The target was a bacterial DUF6285 domain-containing protein.

Target sequence: MTIFDRPSSSELLKAVIDFIDAETKSDDYPANKRFKLQIVSNVLNIVKREIDLGKKINDDFIQLGAELIKDKDFSISKLADKIKNNEINVSDQNIIDFLYDLTEKKIDIDNPKYKKN

Starting binder sequence: SIAKEFNRLLLEQADLLQKLKAFDEDPGGVSEADIQRTIVETLELMEHIAEVRQELGESIATGDDDAN

The predicted pose of the binder on its target:
């Protein structure tokens, strides 16, 4: 249920990505322009995945991270600083699980093909 | 090019993910020093990727990115 019109932002992005990908498959397409458009398509896919997945990932990890560092204003920088200053026990399984899950989700957004499990 | 650097950093991140998976599956087989080093590397790589991702976006907006 939403107040926004159809197609969604994600659906519109998919249509643009599909158009770019189809246009650049032609053997006639200039190689330098094909390369640039493939980069554009990759960036649009990142944006699309972030729109589709990003809010839930962010909200989940902000909440869990705040509990881990005992600071309601969580950031990756704060976690890194606390670990470097020996304020957090790095052998805590909760820290290891958090980083594994966070890293996996960031790869899912940036380039899911690089996730090798 | 900046696009190649971005992809290289993502491959490094995937390698660190495999290390983190190994710690998760066998925590008794890894020293605390190795755990700390890997965790710090993971967090620093996340920050570096964010910087390069910003540069990738800027290169597209200007049209000045290296073709290769």
């Amino acid at each position: 249920m939403t107040i926004f019109d159809r197609p969604s932002s994600s659906e519109l992005l998919k249509a643009v990505i599909d158009f770019i990908d189809a246009e650049t498959k032609s053997d006639d397409y200039p190689a330098n322009k094909r390369f640039k458009l493939q980069i554009v398509s990759n960036v649009l896919n990142i944006v699309k995945r972030e729109i589709d997945l990003g809010k839930k990932i962010n909200d989940d990890f902000i909440q869990l991270g705040a509990e881990l560092i005992k600071d309601k204003d969580f950031s990756i920088s704060k976690l890194a600083d606390k670990i470097k200053n020996n304020e957090i026990n790095v052998s805590d399984q909760n820290i290891i699980d958090f980083l594994y899950d966070l890293t996996e989700k960031k790869i899912d957004i940036d380039n899911p093909k690089y996730k090798k499990n | 090019s900046i696009a190649k650097e971005f992809n290289r950093l993502l491959l490094e991140q995937a390698d660190l993910l495999q290390k983190l998976k190994a710690f998760d599956e066998d925590p008794g087989g890894v020293s605390e020093a190795d755990i700390q080093r890997t965790i710090v590397e993971t967090l620093e790589l996340m920050e570096h990727i964010a910087e390069v991702r910003q540069e990738l976006g800027e290169s597209i907006a200007t049209g000045d990115d290296d073709a290769n």

None of the binders described here was made or assayed; all structures and effects on binding are predictions.

The first variant changed binder aspartate 24 to lysine in helix 1. The aspartate had hydrogen-bonded to target Gln93 but lay near the negative charge of Asp97. Computed binding went up sharply, and this variant became the baseline. Lys24 formed a salt bridge with target Asp97 and rested against Tyr100, so the gain probably came from turning repulsion into attraction.

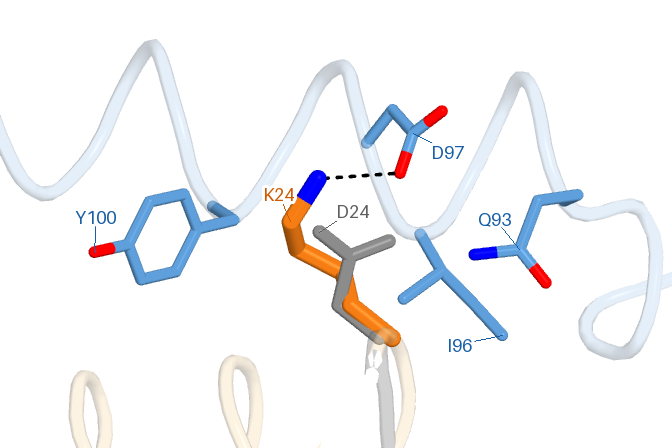
Aspartate 24 to lysine, with the old side chain gray, the new one orange, and target Gln93, Ile96, Asp97 and Tyr100 blue. Here and below, any dashes link polar atoms that lie close in one sampled model; the text follows the consensus of the predictions, so the two can differ.

Nearby, binder lysine 21, which lay against target Tyr100, was changed to histidine. The variant scored below the baseline. His21 still touched Tyr100, so the contacts did not explain the drop.

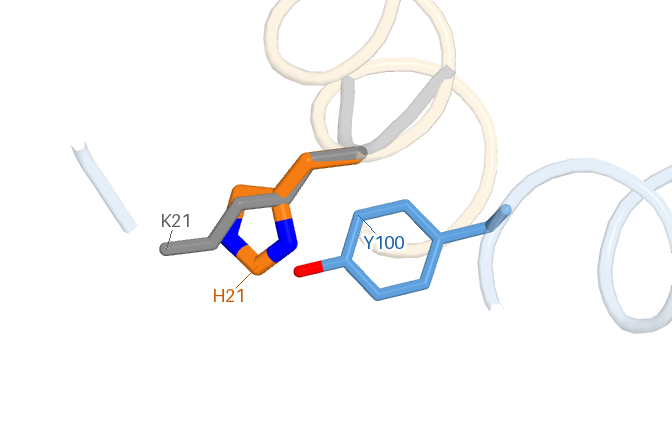
Lysine 21 to histidine, beside target Tyr100.

In helix 2, methionine 46 to arginine replaced a binder side chain that contacted target Leu102, Thr103 and Lys106. The calculation disfavored it. Arg46 kept only Lys106, and the likely costs were lost nonpolar packing and repulsion between the positive charges.

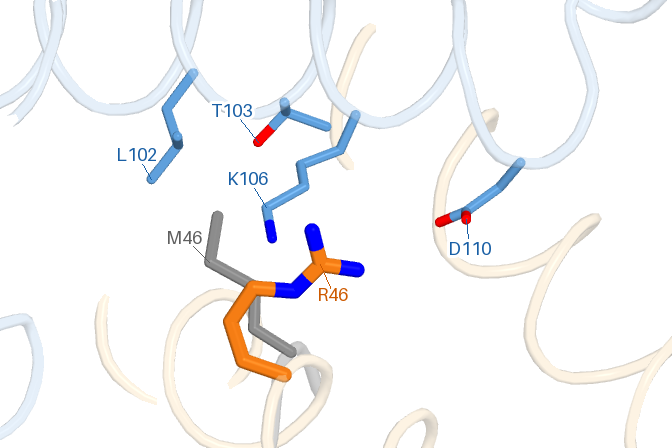
Methionine 46 to arginine, with target Leu102, Thr103, Lys106 and Asp110.

Binder phenylalanine 6, whose ring reached from helix 1 to target Ile46 and Asp110, was changed to serine. This variant ranked far worse. Ser6 made no stable contact with the target, presumably being too small and polar to stand in for the ring.

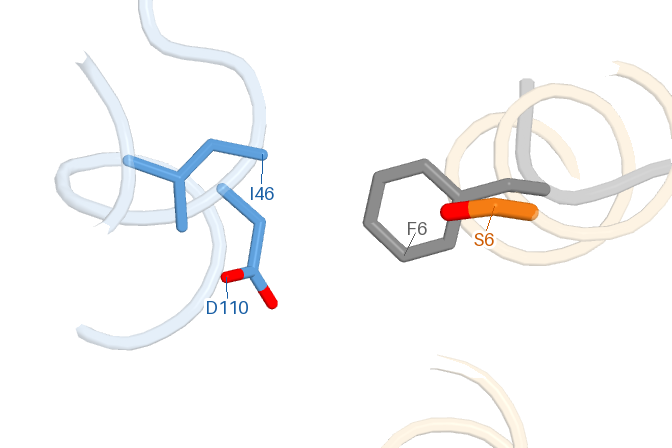
Phenylalanine 6 to serine, with target Ile46 and Asp110.

The adjacent edit, asparagine 7 to leucine, altered a binder residue that only grazed target Asn111 and Tyr114. Computed binding fell steeply. Leu7 had no lasting target contact, and binder Phe6, Leu10 and Ile60 lost touch with target Asp110, Tyr114 and Ile39, respectively. The leucine may have shifted how this end of the binder sat.

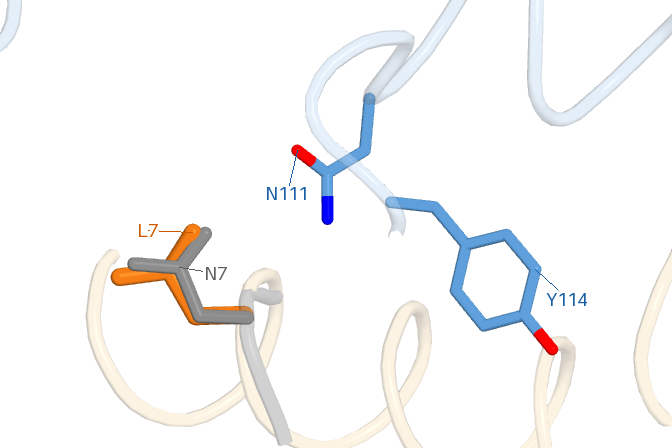
Asparagine 7 to leucine, with target Asn111 and Tyr114.

Binder glutamate 32, in helix 2 and in marginal contact with target Asn89, Val90 and Ser91, was changed to arginine. The edit was predicted to be harmless but no help, and was not kept. Arg32 hydrogen-bonded to Asn89 and leaned on Val90, loop contacts that were perhaps too exposed to add much.

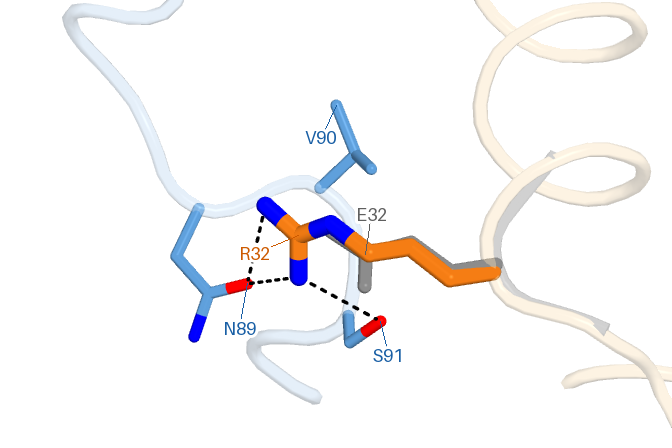
Glutamate 32 to arginine, with target Asn89, Val90 and Ser91.

Phenylalanine 23 to isoleucine replaced a ring in binder helix 1 that touched target Ile96. The variant scored about level with the baseline, which was retained. Ile23 also touched Ile96, suggesting that either hydrophobic side chain could serve.

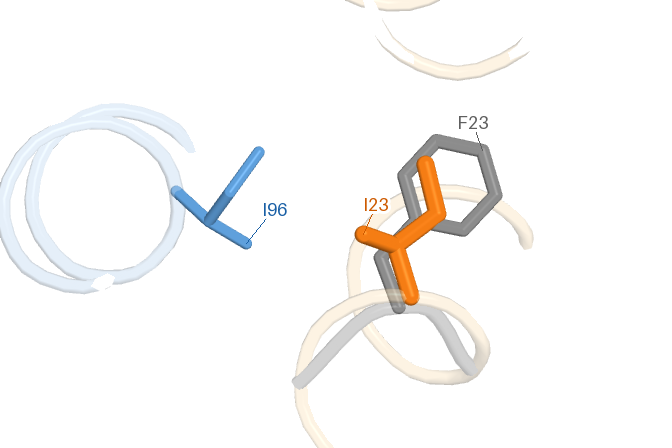
Phenylalanine 23 to isoleucine, beside target Ile96.

In helix 2, binder isoleucine 49, which just brushed target Asp110, was changed to arginine. The variant ranked worse. Arg49 formed a salt bridge with Asp110 but also pressed against target Lys106, and the bridge from binder Glu44 to target Lys84 disappeared. Repulsion and lost contacts may have outweighed the new ion pair.

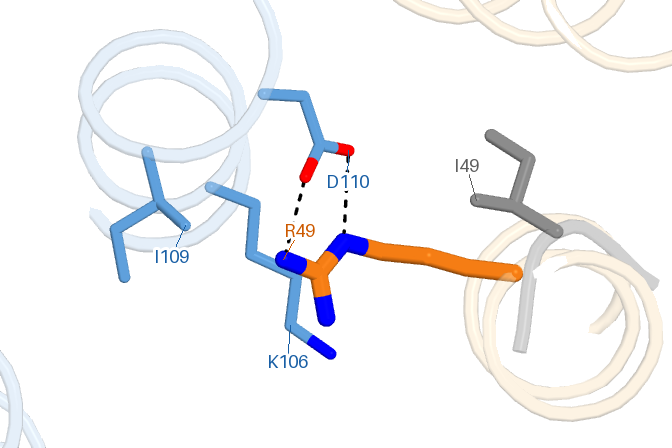
Isoleucine 49 to arginine, with target Lys106, Ile109 and Asp110.

Phenylalanine 6 to valine put a small, branched side chain in place of the binder ring that met target Ile46 and Asp110. It was predicted to be very harmful. Val6 held neither contact, which suggested that hydrophobic character was insufficient without reach.

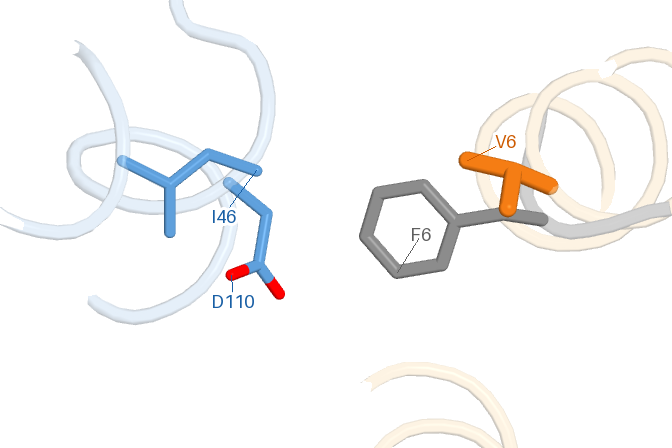
Phenylalanine 6 to valine, with target Ile46 and Asp110.

Binder isoleucine 35, in helix 2 against target Val90 and Ile96, was changed to threonine. Computed binding was essentially unchanged, and the baseline stood. Thr35 kept Val90, while binder Ile39 picked up the contact with Ile96, possibly compensating for the smaller side chain.

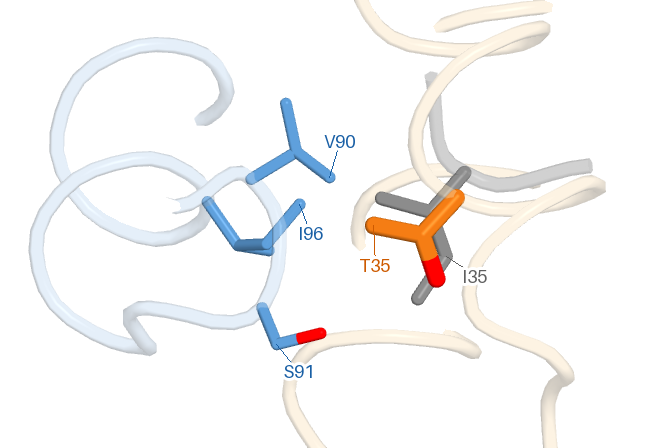
Isoleucine 35 to threonine, with target Val90, Ser91 and Ile96.

Isoleucine 35 to tryptophan placed a large ring at the same site by target Val90 and Ile96. This variant scored below the baseline. Trp35 kept those contacts and added target Ser91, so contacts alone did not explain the result, although its bulk may have fitted poorly beside the target loop.

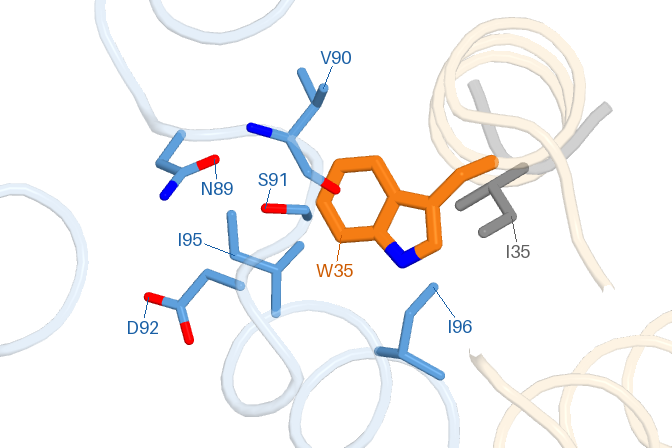
Isoleucine 35 to tryptophan, with target residues including Val90, Ser91 and Ile96.

Another variant combined threonine 42 to asparagine with leucine 43 to valine in binder helix 2. Thr42 had lightly touched target Thr103, and Leu43 had rested on target Ala80 and Leu99. The pair ranked about the same as the baseline and was not adopted. Asn42 hydrogen-bonded to Thr103, Val43 lost Leu99, and binder Glu47 gained a salt bridge to target Lys84. Gains and losses may have cancelled, but neither edit was assessed alone.

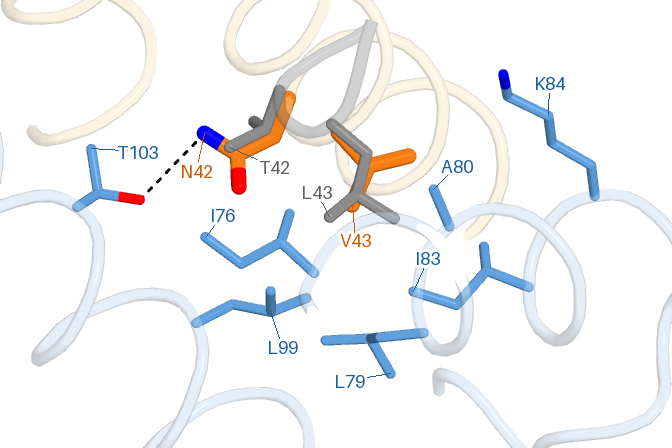
Threonine 42 to asparagine and leucine 43 to valine, with target residues including Ala80, Lys84, Leu99 and Thr103.

In helix 1, binder leucine 17, nestled among target Tyr100, Thr103, Glu104 and Ile107, was changed to phenylalanine. The calculation was largely indifferent, and leucine stayed. Phe17 preserved these contacts and reached target Lys115, so leucine apparently covered the patch well enough already.

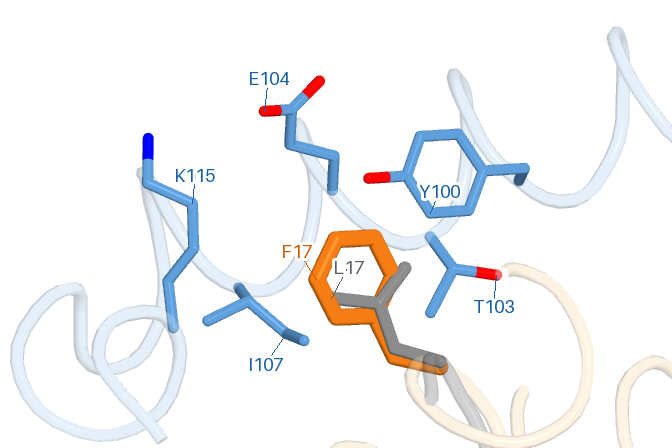
Leucine 17 to phenylalanine, with target Tyr100, Thr103, Glu104, Ile107 and Lys115.

Phenylalanine 6 to leucine exchanged the binder ring at target Ile46 and Asp110 for an aliphatic side chain. Computed binding went down, though less than with serine or valine. Leu6 also lacked a persistent target contact, but its greater size may have made it a closer substitute.

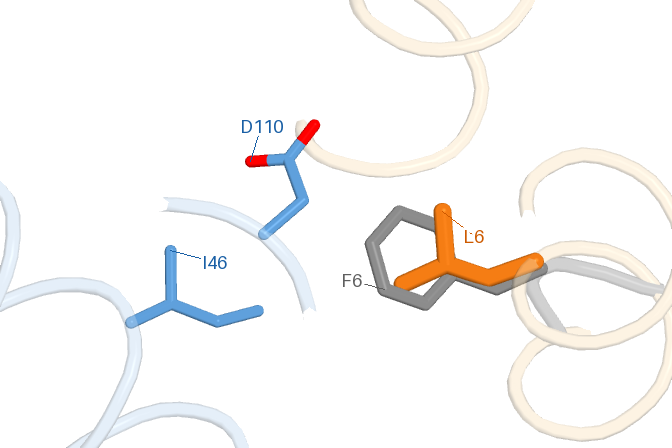
Phenylalanine 6 to leucine, with target Ile46 and Asp110.

Binder isoleucine 39, in helix 2 against target Ile83, Val90 and Leu99, was changed to phenylalanine. The calculation favored this edit, which joined Lys24 in the baseline. Phe39 kept those contacts and extended to target Ile95 and Ile96, while binder Leu43 gained target Ile76 and Leu79. The ring probably filled this hydrophobic pocket more completely.

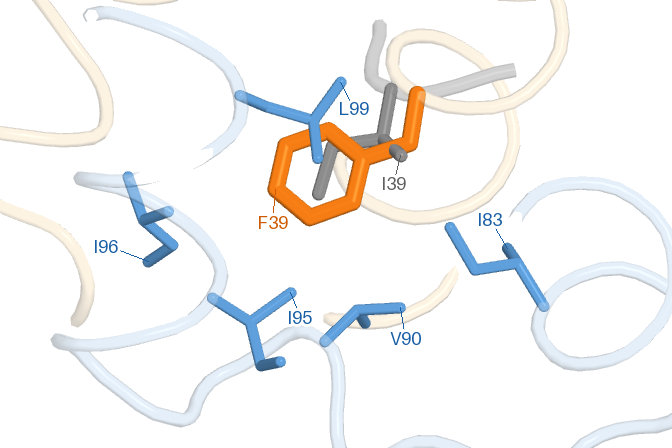
Isoleucine 39 to phenylalanine, with target Ile83, Val90, Ile95, Ile96 and Leu99.

Phenylalanine 39 to tyrosine then added a hydroxyl to the binder ring in that pocket. The variant scored about the same as the new baseline, and phenylalanine was kept. Tyr39 touched the same residues and hydrogen-bonded to the backbone of target Val90, which may only have repaid the cost of taking the hydroxyl out of water.

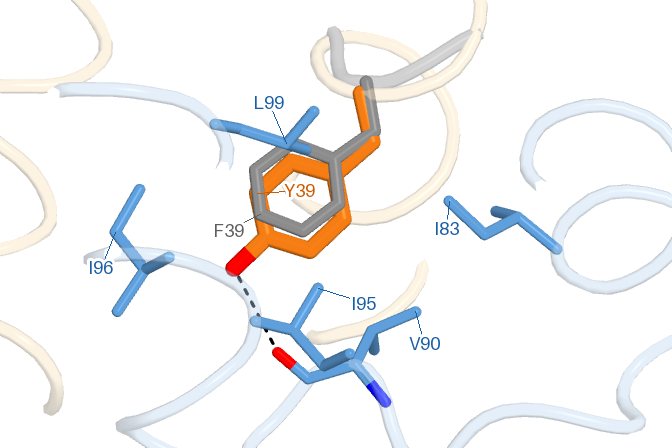
Phenylalanine 39 to tyrosine, with target Ile83, Val90, Ile95, Ile96 and Leu99.

Glutamine 13 to arginine was paired with phenylalanine 23 to isoleucine in binder helix 1. Gln13 had contacted target Thr103 and Ile107, while Phe23 by now only skimmed target Ile96. The variant ranked better, and both edits entered the baseline. Arg13 lay along target Thr103 and Lys106 and formed a salt bridge with Asp110. Ile23 settled against Ile96, and the backbone of binder Leu10 hydrogen-bonded to target Asn111. Because Ile23 alone had been neutral, Arg13 was the likelier source of the gain, although that comparison predated Phe39.

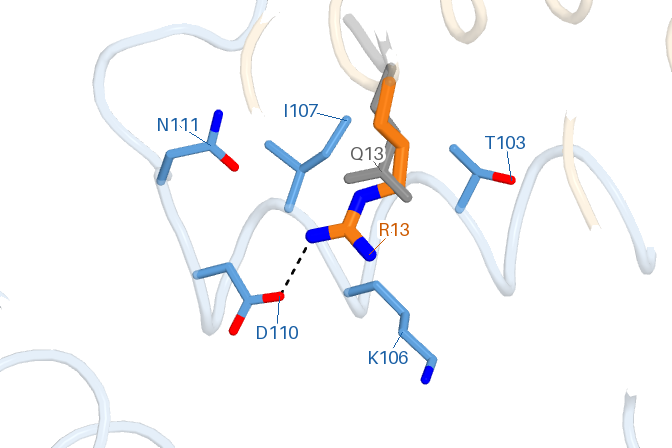
Glutamine 13 to arginine, with target Thr103, Lys106, Ile107, Asp110 and Asn111.

Binder isoleucine 2, at the start of helix 1 and without stable target contact, was changed to valine. Computed binding hardly moved, and the edit was not kept. Val2 did not engage the target either, which probably explained the lack of effect.

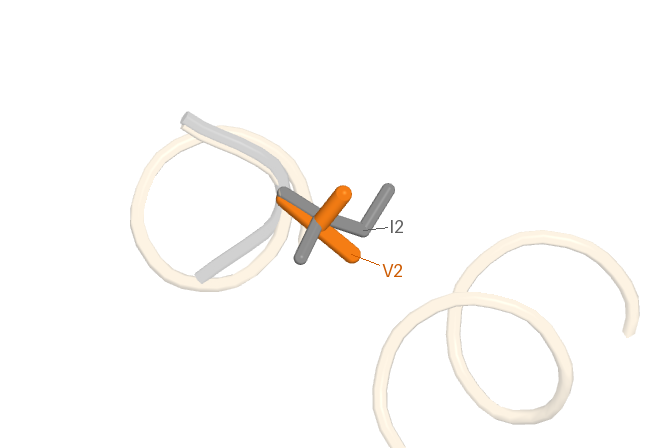
Isoleucine 2 to valine, with no target residue near enough to be drawn.

The best design overall carried Arg13, Ile23, Lys24 and Phe39. It ranked far better than the starting binder, and its interface was predicted with confidence.

Final binder sequence: SIAKEFNRLLLERADLLQKLKAIKEDPGGVSEADIQRTFVETLELMEHIAEVRQELGESIATGDDDAN

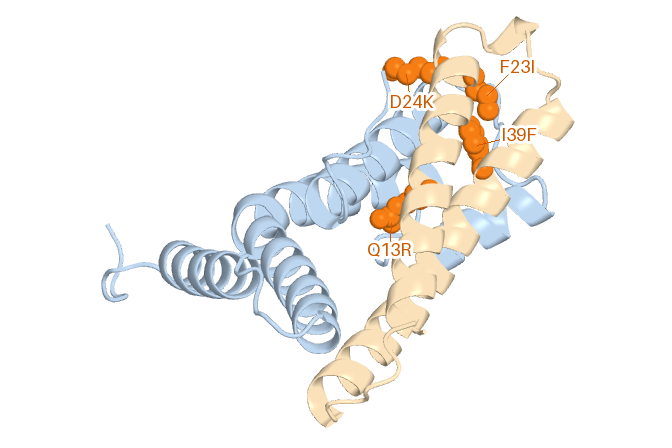
The final complex, with the target pale blue, the binder pale orange, and side chains that differ from the start as orange spheres.

Taken together, the predictions favored a binder that covered the target's hydrophobic surfaces and complemented its acidic residues. Binder position 6 needed phenylalanine against target Ile46, and position 39 did best with phenylalanine or tyrosine among target Ile83, Val90, Ile95, Ile96 and Leu99. Lysine at position 24 suited target Asp97, and arginine at position 13, assessed only alongside Ile23, appeared to suit target Asp110. Binder Asn7, Lys21 and Met46 were each preferred to the one replacement tried. Binder positions 17 and 23 accepted aliphatic or aromatic side chains, and positions 2 and 32 tolerated their edits.

The calculation disfavored smaller side chains at binder position 6, leucine at 7, aspartate at 24, tryptophan at 35, and arginine at 46 or 49, close to target Lys106. An added hydrogen bond or salt bridge did not by itself ensure better predicted binding.